Mutating a minibinder against a helix-turn-helix protein

Our target was a helix-turn-helix domain-containing protein from Gammaproteobacteria, or possibly one domain of it: MIQYIKLNNTNQIQINDSGKGVYYALIWFWKGRKTKISYGELSDKSGVSDHGIRFWLRALRNIGVIDIDDESHYLSFTLKHIERDNVEFIYSNF

Our starting design was this minibinder of 66 residues: SLADLSPMAQAQVHRADALQETFEEDRGHPVETERELREYLAKHFKFSPADVDRYVEPFARRFPIQ

A model of the two together, with the target as the first chain:
């Protein structure tokens, strides 16, 4: 099943279960006020491999869901402040 | 330009760019053939064939690949 994250009229992305897992994991860390995390922590929380993590982080950054500052072993991220009101998951038969 | 595309097409461009960047980081060169992209997605992302098709088609529109 393919889902979409829709931020606003012009920003959306098709995601699968792995993309949804990464996004929910970022929200979980964000709500816990832990915004500097290792790739391993994100992988463990989301259930997504390192390749999938890197891909989805770039996809989410490109559409404006997050800002990322990437260091050697850690990433620091910010969820965009207006994203909750514009984010919805849309199921698609595409 | 990106602004002239529909929201769906813009999202597909963003996803294709993310995939190319991930591939380049891993392999040291951009995707060159459709076959290698399909194998990469199947191997590392465990995509179903349907998922692979959905990611490859917009990628090929974005980037000239064999």
């Amino acid at each position: 099943m393919i889902q979409y994250i829709k931020l606003n009229n012009t920003n959306q992305i098709q995601i699968n279960d792995s993309g949804k897992g990464v996004y929910y994991a970022l929200i979980w860390f964000w709500k816990g006020r832990k915004t500097k995390i290792s790739y391993g922590e994100l992988s463990d929380k989301s259930g997504v491999s390192d390749h999938g993590i890197r891909f989805w982080l770039r996809a989410l950054r490109n559409i404006g869901v997050i800002d990322i500052d990437d260091e050697s072993h850690y990433l620091s991220f910010t969820l965009k402040h207006i994203e909750r009101d514009n984010v919805e998951f849309i199921y698609s038969n595409f | 330009s990106l602004a002239d595309l529909s929201p769906m097409a813009q999202a597909q461009v963003h996803r294709a760019d993310a995939l190319q960047e991930t591939f380049e980081e891993d392999r040291g060169h951009p995707v060159e053939t459709e076959r290698e992209l399909r194998e990469y997605l199947a191997k590392h992302f465990k995509f179903s064939p349907a998922d692979v098709d959905r990611y490859v088609e917009p990628f090929a529109r974005r980037f000239p690949i064999q």

Let's begin with the site. The binder's first helix lay across the target's Phe55, surrounding it with Arg15, Ala18, Leu19 and Thr22. Glutamates on that helix paired with the target's Arg54, Arg58 and Arg61. The binder's second helix met the target's His51, and its third reached the target's Ile2 and Trp56.

Nothing here was measured in a lab; both the structures and the effects of mutations were computed. Each trial was made from, and compared with, the best design so far, which I'll call the parent.

The first trial was D26Q. Computationally, the binder carrying it bound less favorably than the parent. Asp26, on the binder's first helix, had hydrogen-bonded to the target's His51, and with glutamine there the complex could not be modelled reliably. Glutamine can still form hydrogen bonds, so the likelier trouble was its extra length or the loss of negative charge beside an arginine-rich surface.

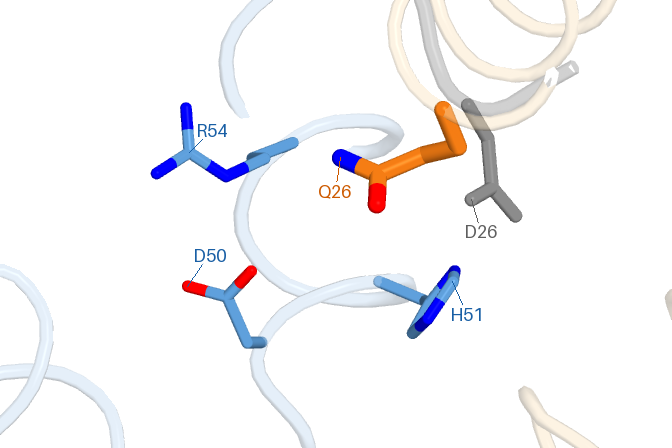
D26Q is shown with the old side chain in gray, the new one in orange, and the target's Asp50, His51 and Arg54 in blue. Throughout, dashed lines are the polar contacts of just the one model drawn; the text follows the consensus of the predictions, so the two can differ.

Next door came E25N, and as far as predicted binding went, it was highly detrimental. The binder's Glu25 had formed salt bridges with the target's Arg54 and Arg58. There was no trustworthy structure of the variant, but asparagine is shorter and neutral, so it presumably lacked both the reach and the charge for that pairing.

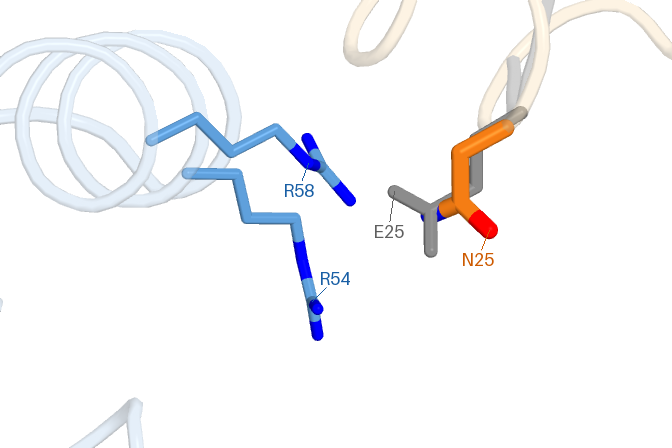
E25N is shown with the target's Arg54 and Arg58.

The third trial put M8H and H44Y on the binder, and predicted binding went up. His8, on the first helix, rested against the target's Tyr4 as methionine had. Tyr44, on the second, kept the contact with the target's His51 and added a backbone hydrogen bond to its Ser49. Elsewhere, the binder's Arg15 settled against the target's Gln14, and its Phe47 against the target's Asn16. The fit seemed to have tightened in several places, though neither mutation could be credited alone. Both were carried forward in the new parent.

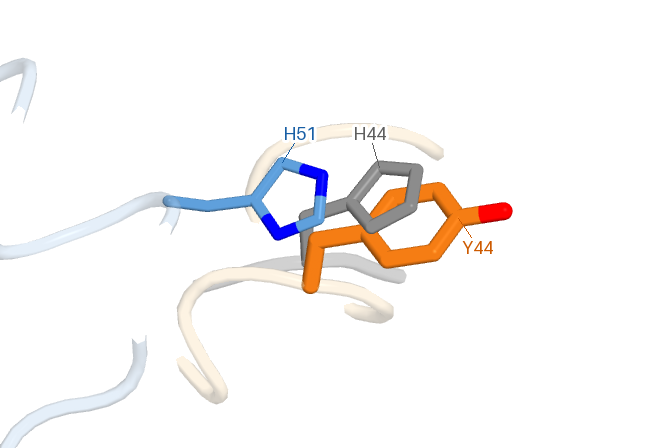
H44Y is shown with the target's His51.

On that parent, A11L was tried with Y55R, and the computed verdict was strongly negative. The binder's Ala11 had only grazed the target's Gln12, Ile13 and Ile63. Its Tyr55, on the third helix, had lain against the target's Phe55 and Trp56 and hydrogen-bonded to the backbone of Gln14. The variant could not be placed with confidence. Leucine may have crowded the first helix, or arginine may have been a poor substitute among aromatic rings.

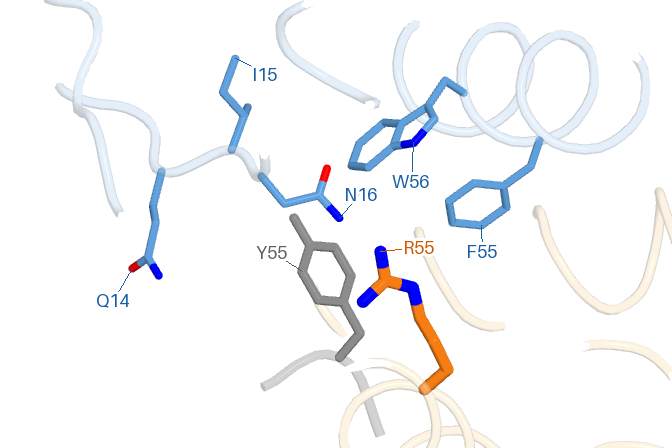
Y55R is shown with the target's Gln14, Asn16, Phe55 and Trp56.

The binder carrying A18W was predicted to bind far less well than the parent. Ala18 sat midway along its first helix, tucked against the target's Phe55, Arg58 and Ala59. No dependable arrangement emerged with tryptophan. A space that suited a methyl group probably could not take an indole ring without pushing the proteins apart.

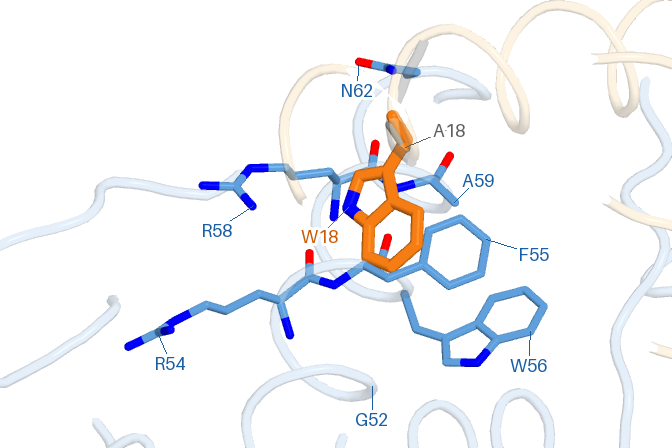
A18W is overlaid on the parent's pose, near the target's Phe55, Arg58, Ala59 and Asn62.

Then came F47K with R54P, which for modelled binding was very damaging. In the parent, the loop residue Phe47 touched the target's Asn16, and the binder's own Arg54 touched the target's Ile2. What the replacements touched remained uncertain. Proline tends to disrupt a helix, here the third, while lysine trades an aromatic surface for a flexible charge, so either could have been responsible.

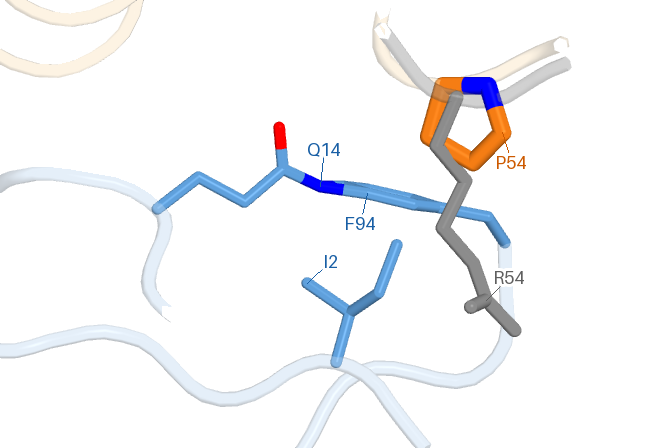
The binder's R54P is shown with the target's Ile2, Gln14 and Phe94.

With A11W and A18Q on the binder, expected binding fell sharply. Both mutations enlarged alanines on the first helix, one facing the target's Gln12, Ile13 and Ile63, the other its Phe55, Arg58 and Ala59. No convincing complex resulted. Crowding would fit the earlier trials at these positions, although this pair could not tell us which mattered more.

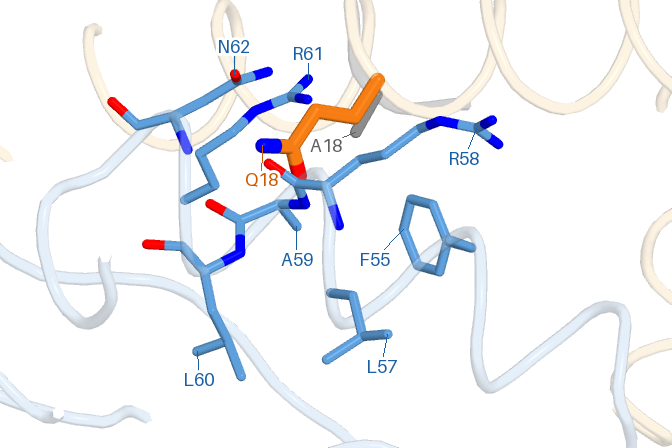
A18Q is overlaid on the parent's pose, near the target's Phe55, Arg58 and Ala59.

For F45L, the computed verdict was a large loss. From the binder's second helix, Phe45 had spanned the target's His51, Gly52 and Phe55, whereas the leucine variant had no well-defined position on the target. Leucine is also hydrophobic, which suggested that the breadth and flat shape of the ring mattered, perhaps for covering the surface left open by glycine.

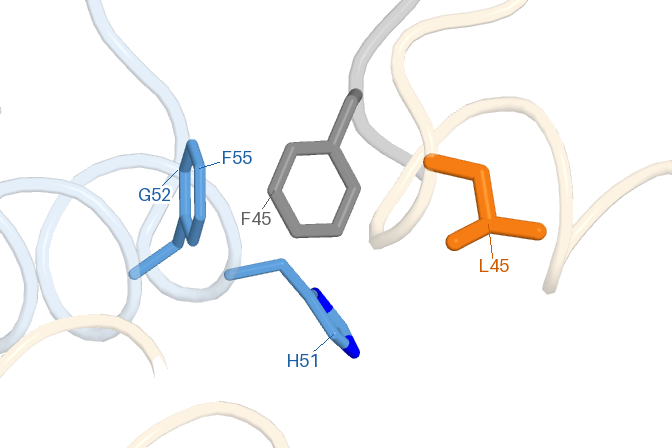
F45L is overlaid on the parent's pose, with the target's His51, Gly52 and Phe55.

Computationally, the binder carrying P7N bound much less favorably than the parent. Pro7, at the start of its first helix, had leaned on the target's Thr10, and the variant's structure was too uncertain to interpret. That contact hardly explained so large an effect. Proline's rigidity may also have helped to shape the beginning of the helix.

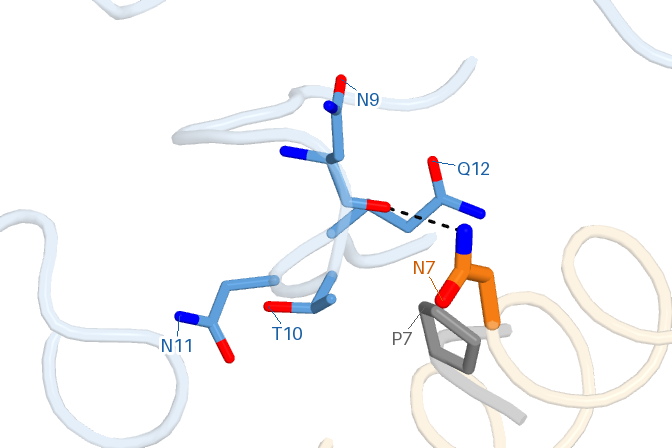
P7N is shown with the target's Asn9, Thr10, Asn11 and Gln12.

The next trial combined E25I and D51N, and in terms of predicted binding it was severely detrimental. Isoleucine could not replace the salt bridges from the binder's Glu25 to the target's Arg54 and Arg58. Asparagine neutralized Asp51 on the third helix, which had hydrogen-bonded to the target's Asn16. No reliable complex was available, but given E25N, losing the glutamate may have been enough.

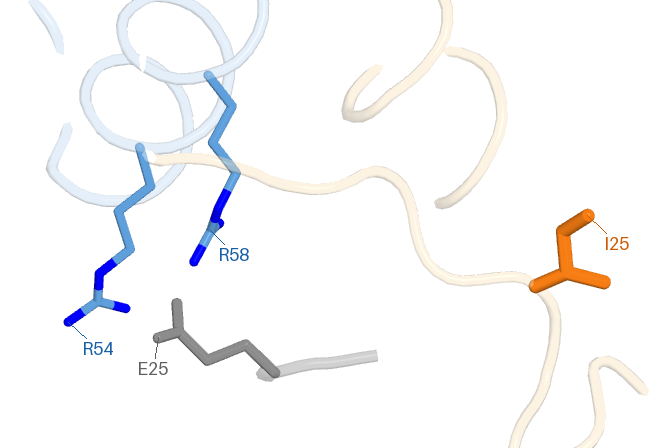
E25I is overlaid on the parent's pose, with the target's Arg54 and Arg58.

Putting D26I on the binder sent predicted binding far below the parent's. Isoleucine has no charge and no side-chain group to hydrogen-bond with the target's His51, and the binder's placement again became doubtful. Taken with the milder loss from glutamine, this suggested a position that preferred a polar side chain, ideally a short acidic one.

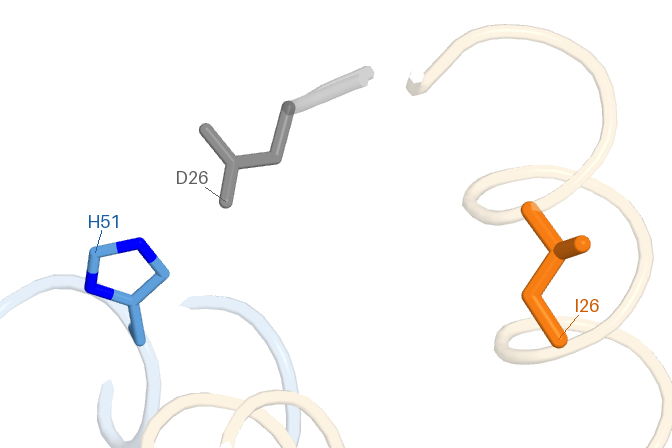
D26I is overlaid on the parent's pose, with the target's His51.

Y44D was then paired with R54K, and the computed verdict was little change. The binder's Asp44 still met the target's His51 but lost the backbone hydrogen bond to Ser49, and its Lys54 only brushed the target's Ile2. Its Arg15 also stopped resting on the target's Gln14. Meanwhile, the target's Arg54 gained a contact with the binder's Thr22 and a salt bridge with its Asp26. These shifts may have cancelled out, and the parent was kept.

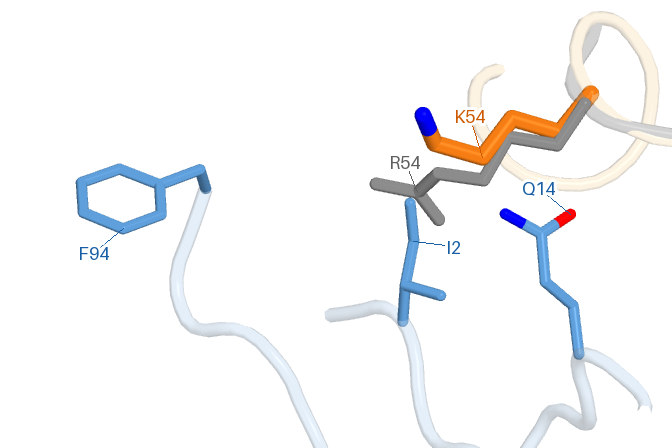
The binder's R54K is shown with the target's Ile2, Gln14 and Phe94.

The binder carrying A11G was predicted to bind far more favorably than the parent. Glycine still skimmed the target's Gln12 and Ile13, though no longer Ile63, and the more telling changes were nearby. The binder's Pro7 now reached the target's Gln12. Its Arg15 gave up its earlier contacts with the target's Gln14, instead hydrogen-bonding to that residue's backbone and lying against Ile13.

Glycine usually costs a helix some stability, but removing the methyl group plausibly let this one seat better against the target's strands. That reading also fitted the losses in the pairs containing leucine or tryptophan here. A11G joined M8H and H44Y in the new parent.

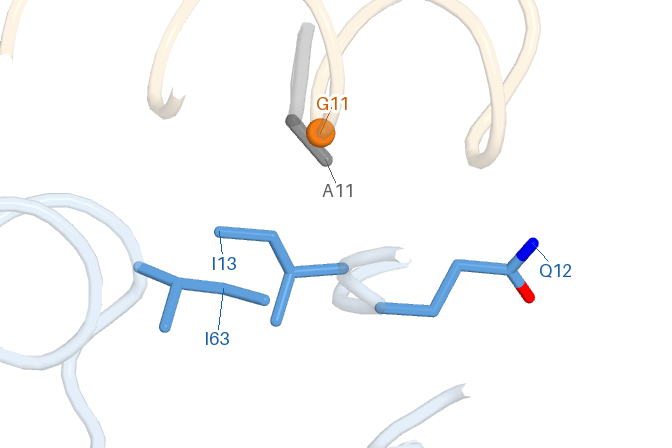
A11G is shown with the target's Gln12, Ile13 and Ile63.

Next was T22I, and as far as modelled binding went, it was detrimental. The binder's Thr22 had touched the target's Arg54 and Phe55 and hydrogen-bonded to Arg58. Isoleucine touched the same residues but had no hydroxyl for that bond, which was the likely cost. Packing was also lost between the binder's His8 and the target's Tyr4, and between its Glu25 and the target's Arg54.

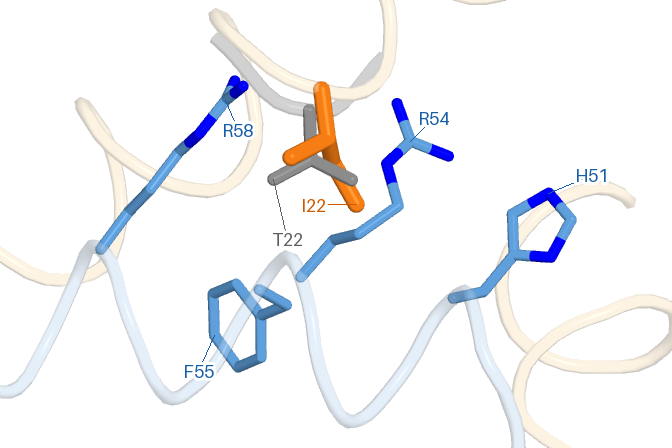
T22I is shown with the target's His51, Arg54, Phe55 and Arg58.

With Y44D alone on the parent, predicted binding stayed about level. Aspartate kept both the contact with the target's His51 and the backbone hydrogen bond to Ser49, so the tyrosine ring appeared dispensable. The binder's Asp26 lost its hydrogen bond to that histidine at no evident cost, hinting that its charge mattered more than that bond. The mutation was not carried forward.

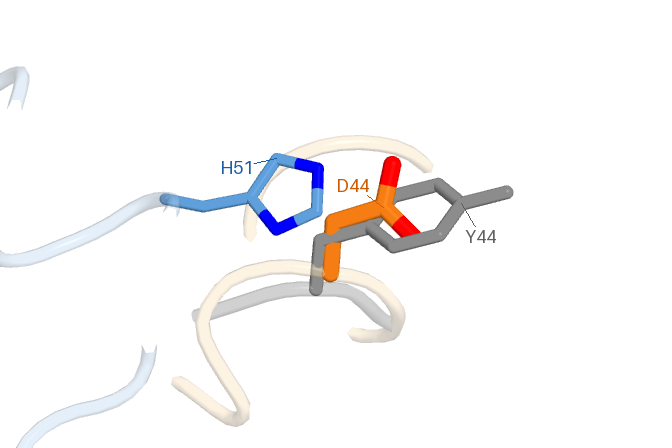
Y44D is shown with the target's His51.

For E21W together with F47S, the computed verdict was a steep decline. The binder's Glu21 had lain along the target's Arg58 and formed salt bridges with it and Arg61, while its Phe47 had covered the target's Asn16. Tryptophan replaced charge with bulk, and serine removed a ring. With no credible structure and neither mutation tested alone, the blame could not be divided.

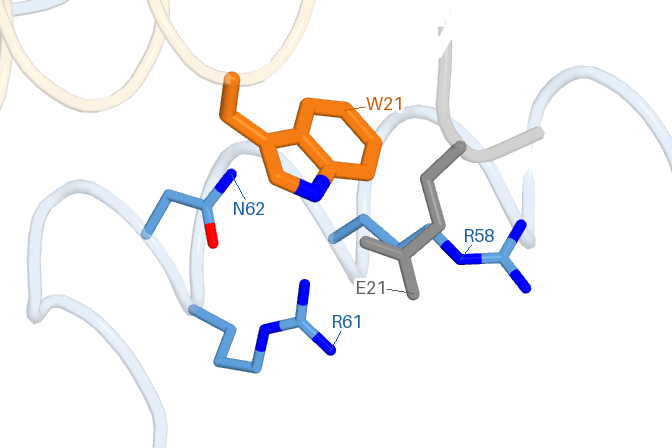
E21W is overlaid on the parent's pose, with the target's Arg58, Arg61 and Asn62.

Computationally, the binder carrying L19W bound much worse than the parent. Tryptophan met the target's Phe55 as leucine had, but the surroundings shifted. The binder's His8 came away from the target's Tyr4, its Thr22 left the target's Arg54, and its Glu25 ended up near the target's similarly charged Asp70. The binder's Arg15 and Tyr55 gained hydrogen bonds to the target's Gln14, though Arg15 lost its bond to that residue's backbone. The bulky ring probably nudged the whole binder out of its fit.

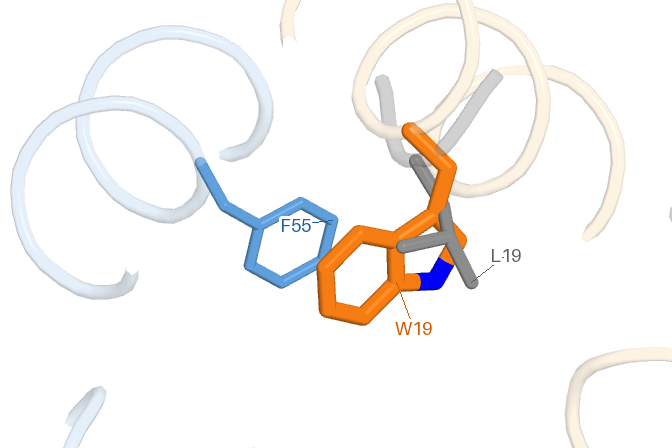
L19W is shown with the target's Phe55.

Then came R15N, which for predicted binding was neutral. Like arginine, asparagine touched the target's Ile13 and Phe55 and hydrogen-bonded to the backbone of Gln14, but it fell short of Trp56. The binder's Tyr55 gained packing and a backbone hydrogen bond with the target's Gln14. Its Pro7 lost the target's Gln12, and its Thr22 and Glu25 no longer pressed against the target's Arg54. Arginine's length and charge thus seemed optional here, and the parent stayed.

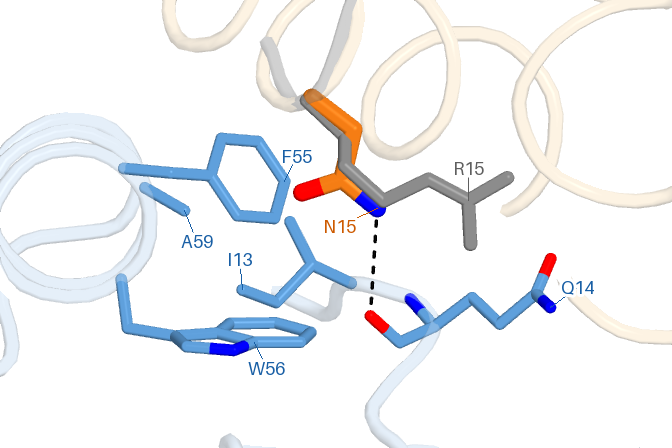
R15N is shown with the target's Ile13, Gln14, Phe55 and Trp56.

The best design overall carried M8H, A11G and H44Y, and was predicted to bind far better than the start: SLADLSPHAQGQVHRADALQETFEEDRGHPVETERELREYLAKYFKFSPADVDRYVEPFARRFPIQ

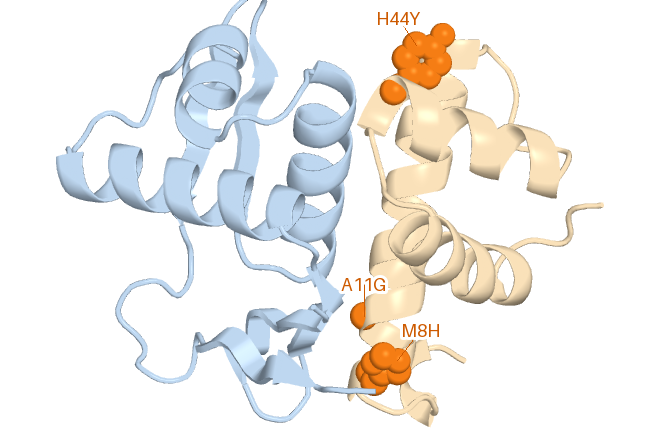
The whole final complex is shown with the target in pale blue, the binder in pale orange, and the side chains that differ from the start as orange spheres.

So what did this target want from a binder? The predictions favored a closely seated first helix, with proline at position 7, glycine at 11 and alanine at 18. Around the target's Phe55, they favored the binder's medium-sized Leu19, its aromatic Phe45 and probably its Tyr55, which was changed only in a pair. Facing the target's arginines, they favored the binder's acidic Glu25 and Asp26, the hydroxyl of Thr22 and, less certainly, Glu21. Binder positions 15 and 44 were more forgiving, accepting asparagine and aspartate respectively. The things to avoid, by these predictions, were added bulk at 18, 19 and probably 11, losing the proline at 7 or the ring at 45, and stripping charge or polarity from the side chains that faced the arginines.